The target is the tail fibers protein.

Target sequence: MINTEALLPKFFAFDDSLMLEKFDGAIEITEQQYSDALAAKIDGRKAFVRDGELIIYTGKVTAYLKADCTKQKEFNDKTLVTDDYTLNVPATRFDEWINDEWLTNQSNKYIVEYDTVDSVRRNLYLQVSDPLYNKARRLERNGEIDKANDYYAQADASVIKIEAQNPWPINPLASQ

Starting binder sequence: SRRRLRRFRVPIPRHLNNGDDDDEDGRRTLEFVVPVDTDDEEEAERVVERAREQARAFMLALR

Backbone model:
């Protein structure tokens, strides 16, 4: 009978438990693995044997859905991240997962940004500049020309301000 | 089968546990196992106590 006791410093893991003595079904691990697993358990993380290998959860991670970079999910460990998610962080909400990397869809980004600016400008014209032009036209029709010109000037200034504060995005195709 | 394994718990050392109070009832513990190859309960308890002391010593050495 071979005595495997204690003359060698040996470390073992079995299921979700750590051991310092050999047991049938336990795997032998390094001192570093034992220490890492113990530290994980102290931190409230899991350490356990799966498929003959010690798995140590290193902490929660956030991963992003490959099909839609605006959707993310927290996983309790990087090894739990399913294939439809990536740990790679997208640079913009317009990124698409192509060939194992995030690539920004520059055309889609431009279209969405353009439509946003267009909507903001239209609402500001409706609320601010259009009423001033309407007032000016009414005054002009009534023969109050000096007052009409004051309102035309105010309307023109409001348009300049609206457009300066809400510039069009640069079309990426225009820089080719 | 678990008939050859005994389970025991060891309190997490205070320097590794950020609890506000040193209340023994609220102290976190970790579970360990040790193989026991005897039917003698007194010998089995000695094996468990030695394993408990070893596990505690290792945890104390972690920082």
């Amino acid at each position: 009978m071979i005595n495997t006791e204690a003359l060698l410093p040996k470390f073992f893991a079995f299921d979700d438990s750590l051991m310092l003595e050999k047991f049938d079904g336990a795997i032998e691990i390094t001192e570093q693995q034992y220490s890492d697993a113990l530290a994980a358990k102290i931190d409230g993380r899991k350490a356990f044997v799966r498929d003959g290998e010690l798995i140590i959860y290193t902490g929660k991670v956030t991963a992003y859905l490959k099909a839609d970079c605006t959707k993310q999910k927290e996983f309790n460990d990087k090894t739990l991240v399913t294939d439809d998610y990536t740990l790679n962080v997208p640079a913009t909400r317009f990124d698409e997962w192509i060939n194992d990397e995030w690539l920004t869809n520059q055309s889609n980004k431009y279209i969405v940004e353009y439509d946003t600016v267009d909507s903001v400008r239209r609402n500001l014209y409706l609320q601010v500049s259009d009423p001033l032009y309407n007032k000016a036209r009414r005054l002009e029709r009534n023969g109050e020309i000096d007052k009409a010109n004051d309102y035309y000037a105010q309307a023109d200034a409001s348009v300049i301000k609206i457009e300066a504060q809400n510039p069009w995005p640069i079309n990426p195709l225009a820089s080719q | 089968s678990r008939r050859r394994l005994r389970r025991f718990r060891v309190p997490i050392p205070r320097h590794l546990n950020n609890g506000d109070d040193d209340d023994e009832d609220g102290r976190r513990t970790l579970e360990f196992v040790v193989p026991v190859d005897t039917d003698d309960e007194e010998e089995a308890e000695r094996v468990v106590e030695r394993a408990r002391e070893q596990a505690r010593a290792f945890m104390l050495a972690l920082r």

All structures and binding outcomes here are predictions from modeled complexes of target and binder, not measurements.

The swap R28S is expected to weaken the complex greatly. In the starting design, R28 reaches from a binder loop to hydrogen-bond with the backbone of target I42. Serine is probably too short to do the same, though the mutant cannot be placed reliably enough to tell. The starting sequence remains the working design.

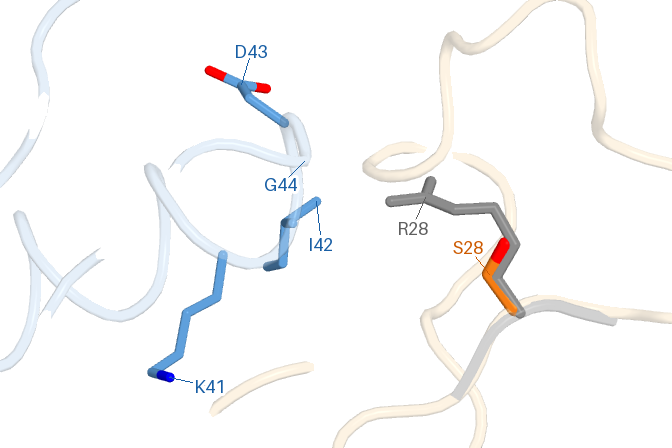
R28S, laid onto the earlier design's pose, near target K41, I42, D43 and G44, with the old side chain gray, the new one orange and target residues blue. The close-ups each come from a single predicted structure, whose polar contacts are dashed; the text counts only contacts that most of the models share.

The predicted effect of Q54R on binding is favorable. Q54, in the binder's helix, rests against target L20. Arginine keeps that contact and adds a salt bridge to target E21, so the gain plausibly comes from pairing a long nonpolar stem with a positive tip. This mutant becomes the working design.

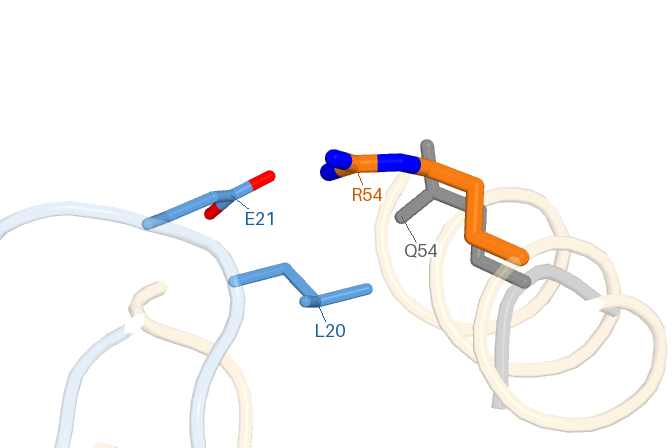
Q54R with target L20 and E21.

Taken on its own, V33I appears binding-neutral in the model. V33, on the binder's second strand, lies against target S17 and M19. Isoleucine also reaches target F14, and binder R3 meets target F23, but the added contact brings no clear benefit. Valine stays.

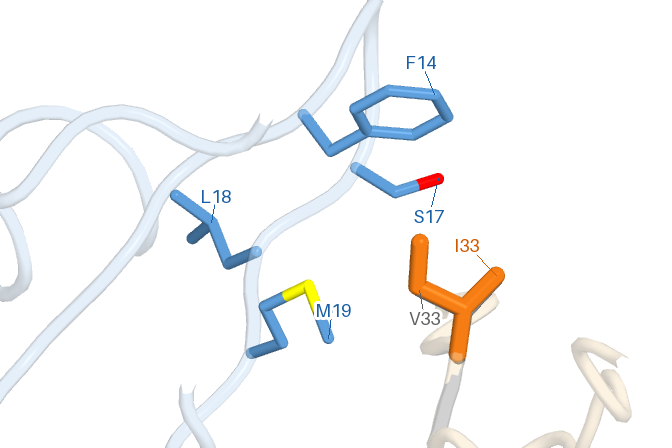
V33I with target F14, S17, L18 and M19.

Mutant I12V shows diminished predicted binding. From a binder loop, I12 presses against target I42, whereas valine, one carbon smaller, only grazes it. This hydrophobic contact seems to need the full reach of isoleucine, which is retained.

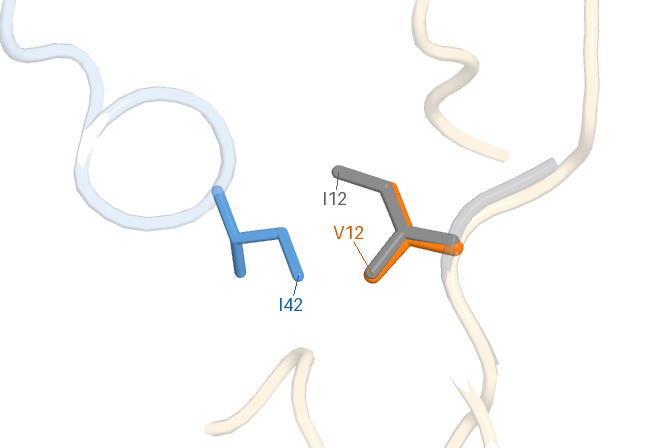
I12V with target I42.

A55V is expected to strengthen the complex. In the binder's helix, A55 only brushes target L20, and valine lightly touches both L20 and target Y34. Such faint contacts do not fully explain the gain, although the larger nonpolar group may fill spare room. V55 joins R54 in the working design.

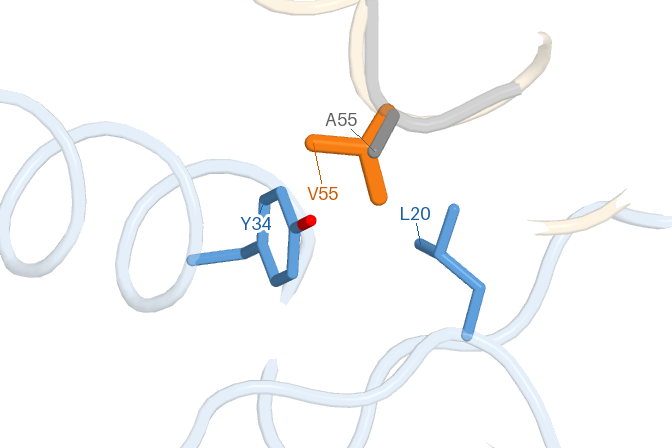
A55V with target L20 and Y34.

For P35Q, the computed effect on binding is unfavorable. P35, on the binder's second strand, nestles against target M19, E21 and F23. Glutamine keeps only F23, and binder L5, L30 and M59 lose contact with target F14, I42 and L38, respectively. New hydrogen bonds, from Q35 to the backbone of target D24 and from binder R54 to that of target L20, apparently cannot repay the lost packing. Proline stays.

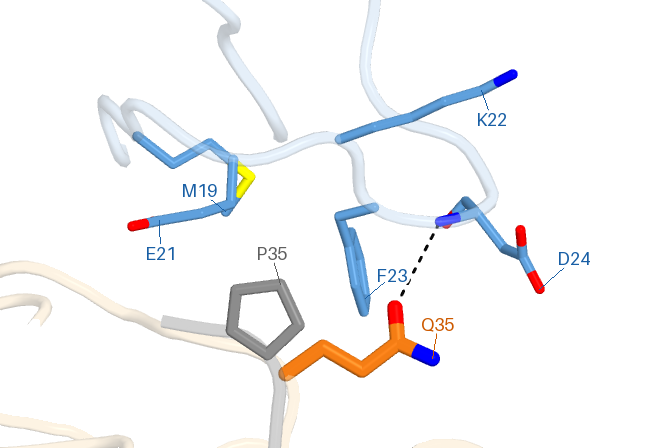
P35Q with target M19, E21, K22, F23 and D24.

By itself, F32I appears to disfavor predicted binding strongly. The ring of F32, on the same strand, sits against target L38, while isoleucine makes only glancing contact with target L18 and L38. Binder L30 also loses target I42, although binder L62 picks up target A39. Hydrophobicity without the ring's size and shape seems insufficient, and the swap is discarded.

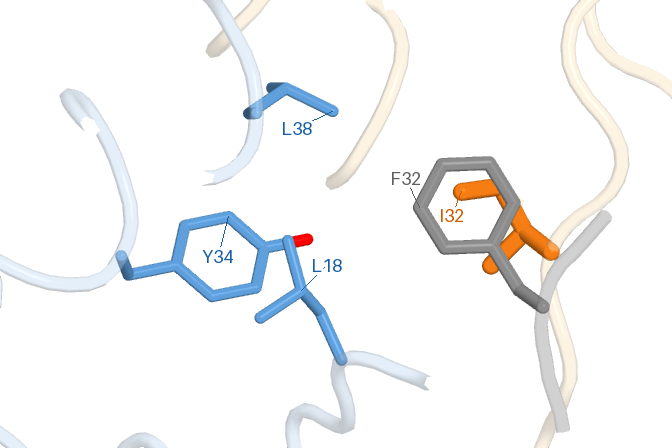
F32I with target L18, Y34 and L38.

In mutant L30E, predicted binding is roughly preserved. L30, also on the second strand, touches target K41 and I42. Glutamate holds only K41, where its stem can pack and its charge is compatible. Elsewhere, binder R7, V34 and V55 gain contacts with target S17, E21 and L20, while binder F58 and L62 lose target S35 and L38. These shifts may cancel, and the working design keeps leucine.

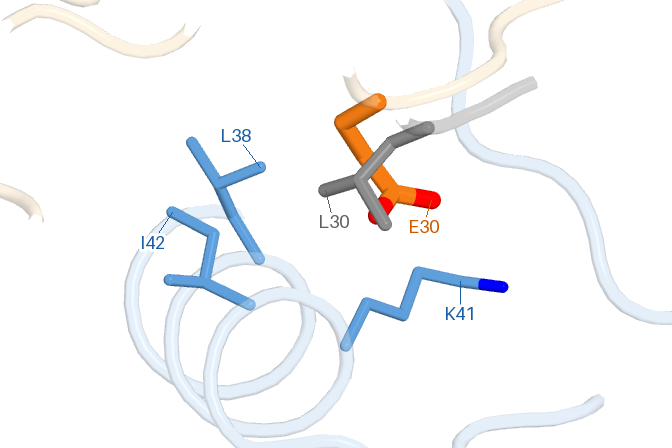
L30E with target L38, K41 and I42.

L16H is expected to leave the strength of the complex about the same. In this binder loop, histidine lies against target I42 just as leucine does, which suggests that the position tolerates some polarity as long as the contact survives. The swap is not carried forward.

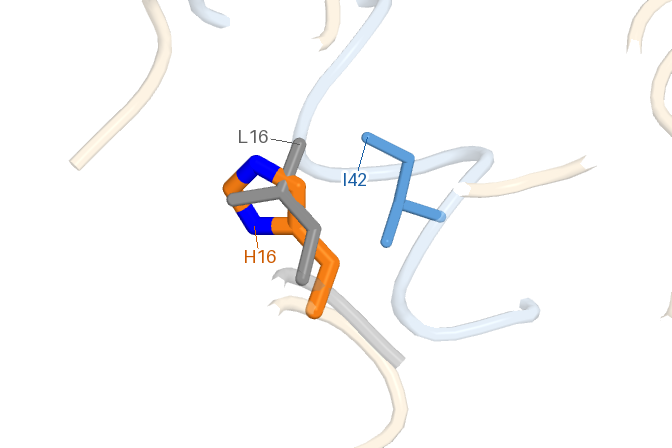
L16H with target I42.

The predicted effect of M59G is highly unfavorable. M59 extends from the binder's helix to target L38, whereas glycine merely skims target L20, Y34 and L38. Binder F32 loses L38 too, and binder F58 leaves target E31 and Y34 for target P9. Binder L60 and L62 find target L38 and F11. Removing the side chain probably unsettles the hydrophobic cluster, and glycine may also loosen the helix. Methionine stays.

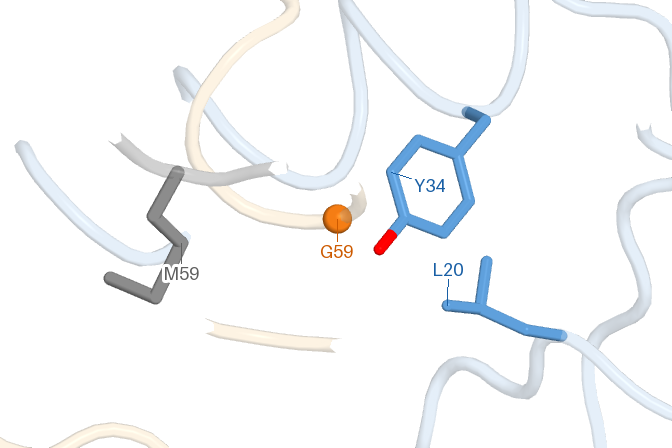
M59G, with the old binder laid onto the new pose, near target L20 and Y34.

R54Y appears to disfavor binding sharply in the model. Tyrosine still covers target L20 but cannot form arginine's salt bridge with target E21. Binder R3 pairs with E21 instead, without rescuing the mutant, which suggests that it matters where the positive charge comes from. The working design keeps R54.

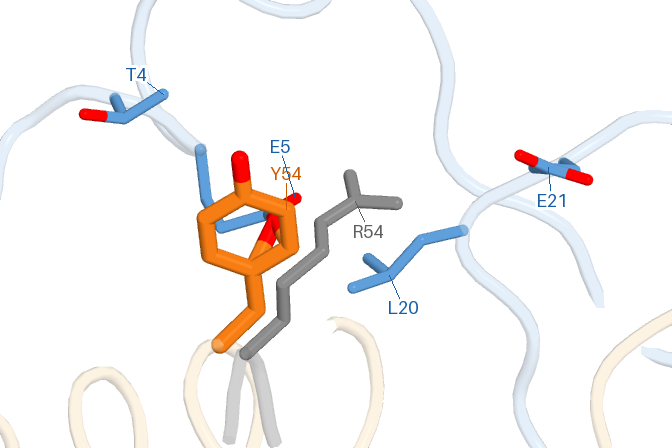
R54Y with target T4, E5, L20 and E21.

Mutant L5V largely preserves predicted binding. L5, on the binder's first strand, contacts target F14, M19 and F23. Valine reaches only F23, while binder V34 gains contact with target E21. A smaller nonpolar residue seems adequate here, but it offers no advantage and is not adopted.

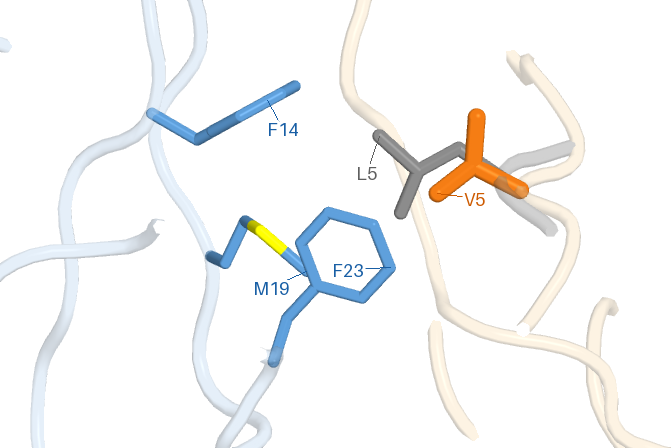
L5V with target F14, M19 and F23.

P35L is expected to weaken the complex severely. Like glutamine, leucine retains target F23 but loses target M19 and E21. Since a polar and a nonpolar replacement both give up the same packing, proline's compact ring and constrained backbone are probably what suit this site. P35 remains.

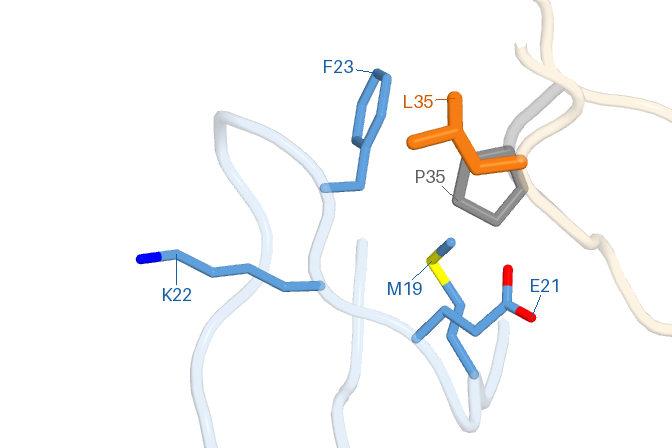
P35L with target M19, E21, K22 and F23.

The computed effect of R4K on binding is essentially nil. At this position on the binder's first strand, neither residue makes lasting contact with the target, and the positive charge is conserved. The working design is unchanged.

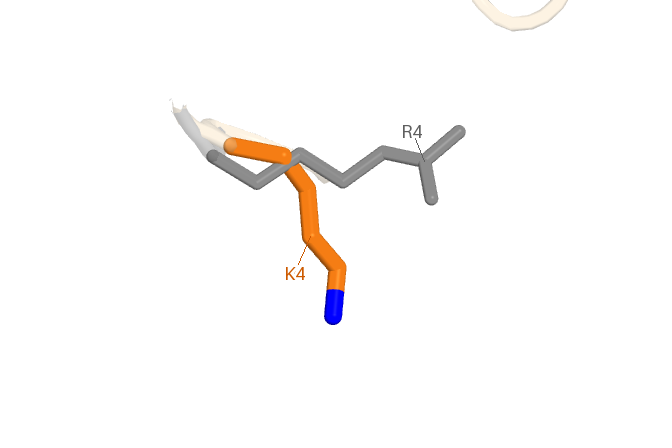
R4K, with no target residue close enough to be drawn.

Taken alone, L5R appears to disfavor predicted binding. Arginine keeps target F23 and loses target F14 and M19, and binder P35 also parts from M19. Valine gives up the same direct contacts without penalty, so the likelier cause is a long, charged side chain disturbing this nonpolar patch. Leucine stays.

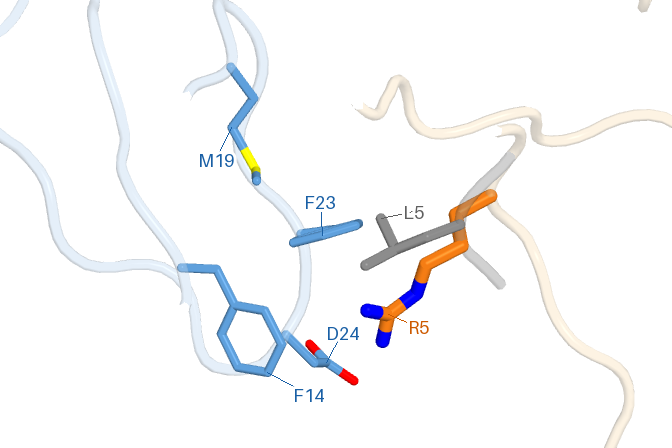
L5R with target F14, M19, F23 and D24.

For mutant F32H, modeled binding is diminished. Histidine trades target L38 for contact with target L18 and a hydrogen bond to target Y34. Binder V33 gains a backbone hydrogen bond with L18, and binder V55 settles against target L20. Binder L30 now meets L38, but binder M59 and L62 lose it. Together with the isoleucine mutant, this suggests that a large nonpolar ring best supports the packing around L38, and F32 is kept.

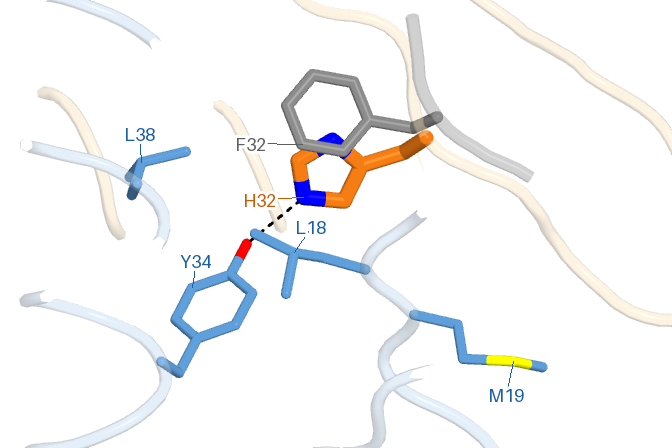
F32H with target L18, M19, Y34 and L38.

R54V is expected to weaken the complex considerably. Valine touches target L20 but gives up the salt bridge to target E21, and binder F58 loses target S35 and L38. Glutamine, tyrosine and valine all contact L20, yet all fare worse than arginine, which points to the charge pair as its likely advantage. R54 is retained.

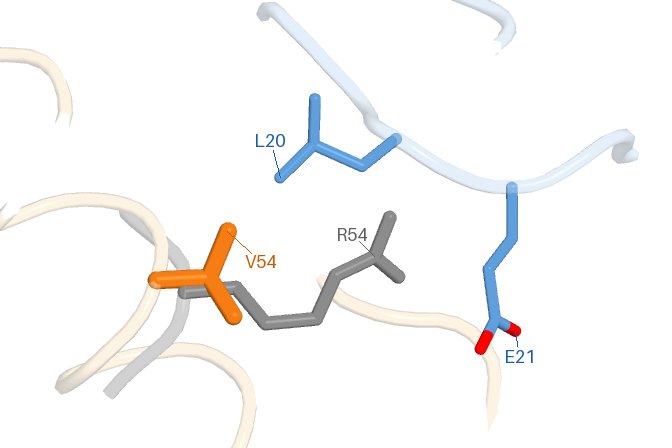
R54V with target L20 and E21.

The modeled effect of R3E on binding is favorable. R3, in a loop near the binder's N-terminus, hydrogen-bonds to the backbone of target K22, whereas glutamate leans against target F23. Binder V34 and V55 gain packing with target E21 and L20, while binder L30 loses target I42. A negative charge may be more welcome near K22, but no salt bridge appears, so the cause is uncertain. E3 enters the working design.

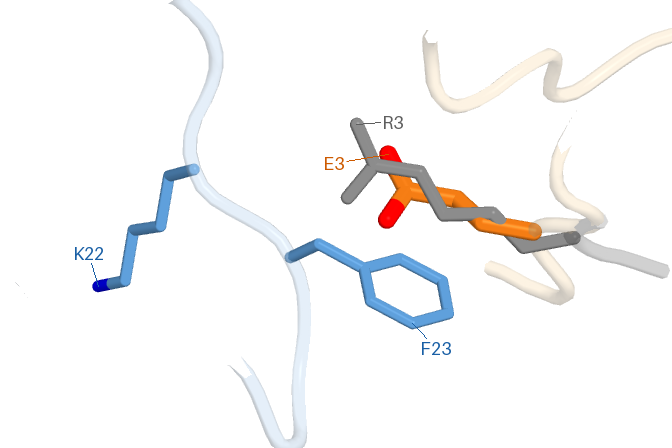
R3E with target K22 and F23.

On its own, L30A appears to disfavor predicted binding heavily. In the working design, L30 rests against target K41, and alanine has no lasting contact with the target. Glutamate, tolerated in an earlier background, also reaches K41, so length seems to matter more here than hydrophobicity. Leucine stays.

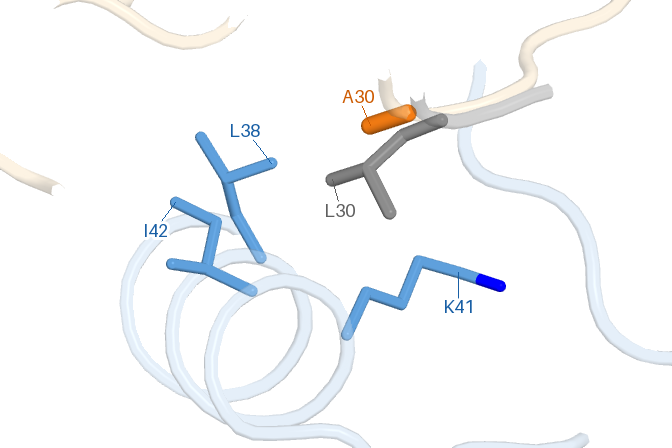
L30A with target L38, K41 and I42.

The best design overall carries R3E, Q54R and A55V. It is predicted to bind far better than the starting design, and its interface is modeled with confidence.

Final binder sequence: SRERLRRFRVPIPRHLNNGDDDDEDGRRTLEFVVPVDTDDEEEAERVVERARERVRAFMLALR

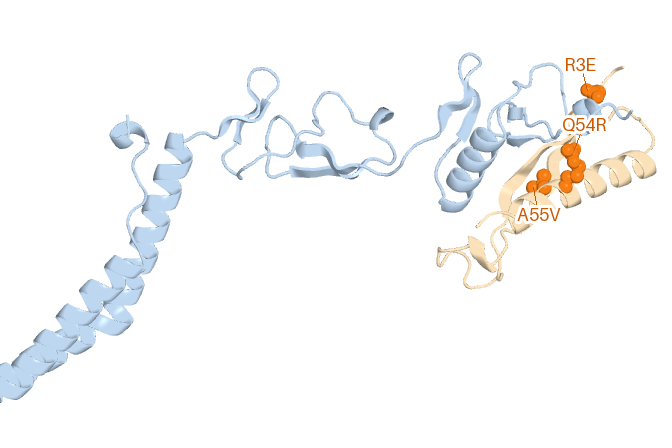
The whole final complex, with the target pale blue, the binder pale orange and the side chains that differ from the start as orange spheres.

Against this target, the predictions favor a binder that covers two largely nonpolar patches and anchors them with well-placed polar contacts. At target L38 and I42, they favor phenylalanine at binder position 32, methionine over glycine at 59 and isoleucine over valine at 12. Binder F58 and L62 also cover L38, although neither is varied here. Beside this patch, position 30 needs enough length to reach target K41, and arginine at 28 can reach the backbone of target I42. Position 16 accepts leucine or histidine.

At target F14, M19 and F23, the predictions favor proline at binder position 35, modest aliphatic side chains at 5 and 33, and glutamate over arginine at 3. At the neighboring target L20 and E21, they favor arginine at binder position 54, which supplies both packing and a salt bridge, with valine beside it at 55.

The swaps they disfavor are those that cut back the side chains at binder positions 12, 28, 30 or 59, replace F32 or P35, put arginine at 5, or remove the positive charge at 54. Extra hydrogen bonds, as in P35Q and F32H, are not predicted to make up for lost packing.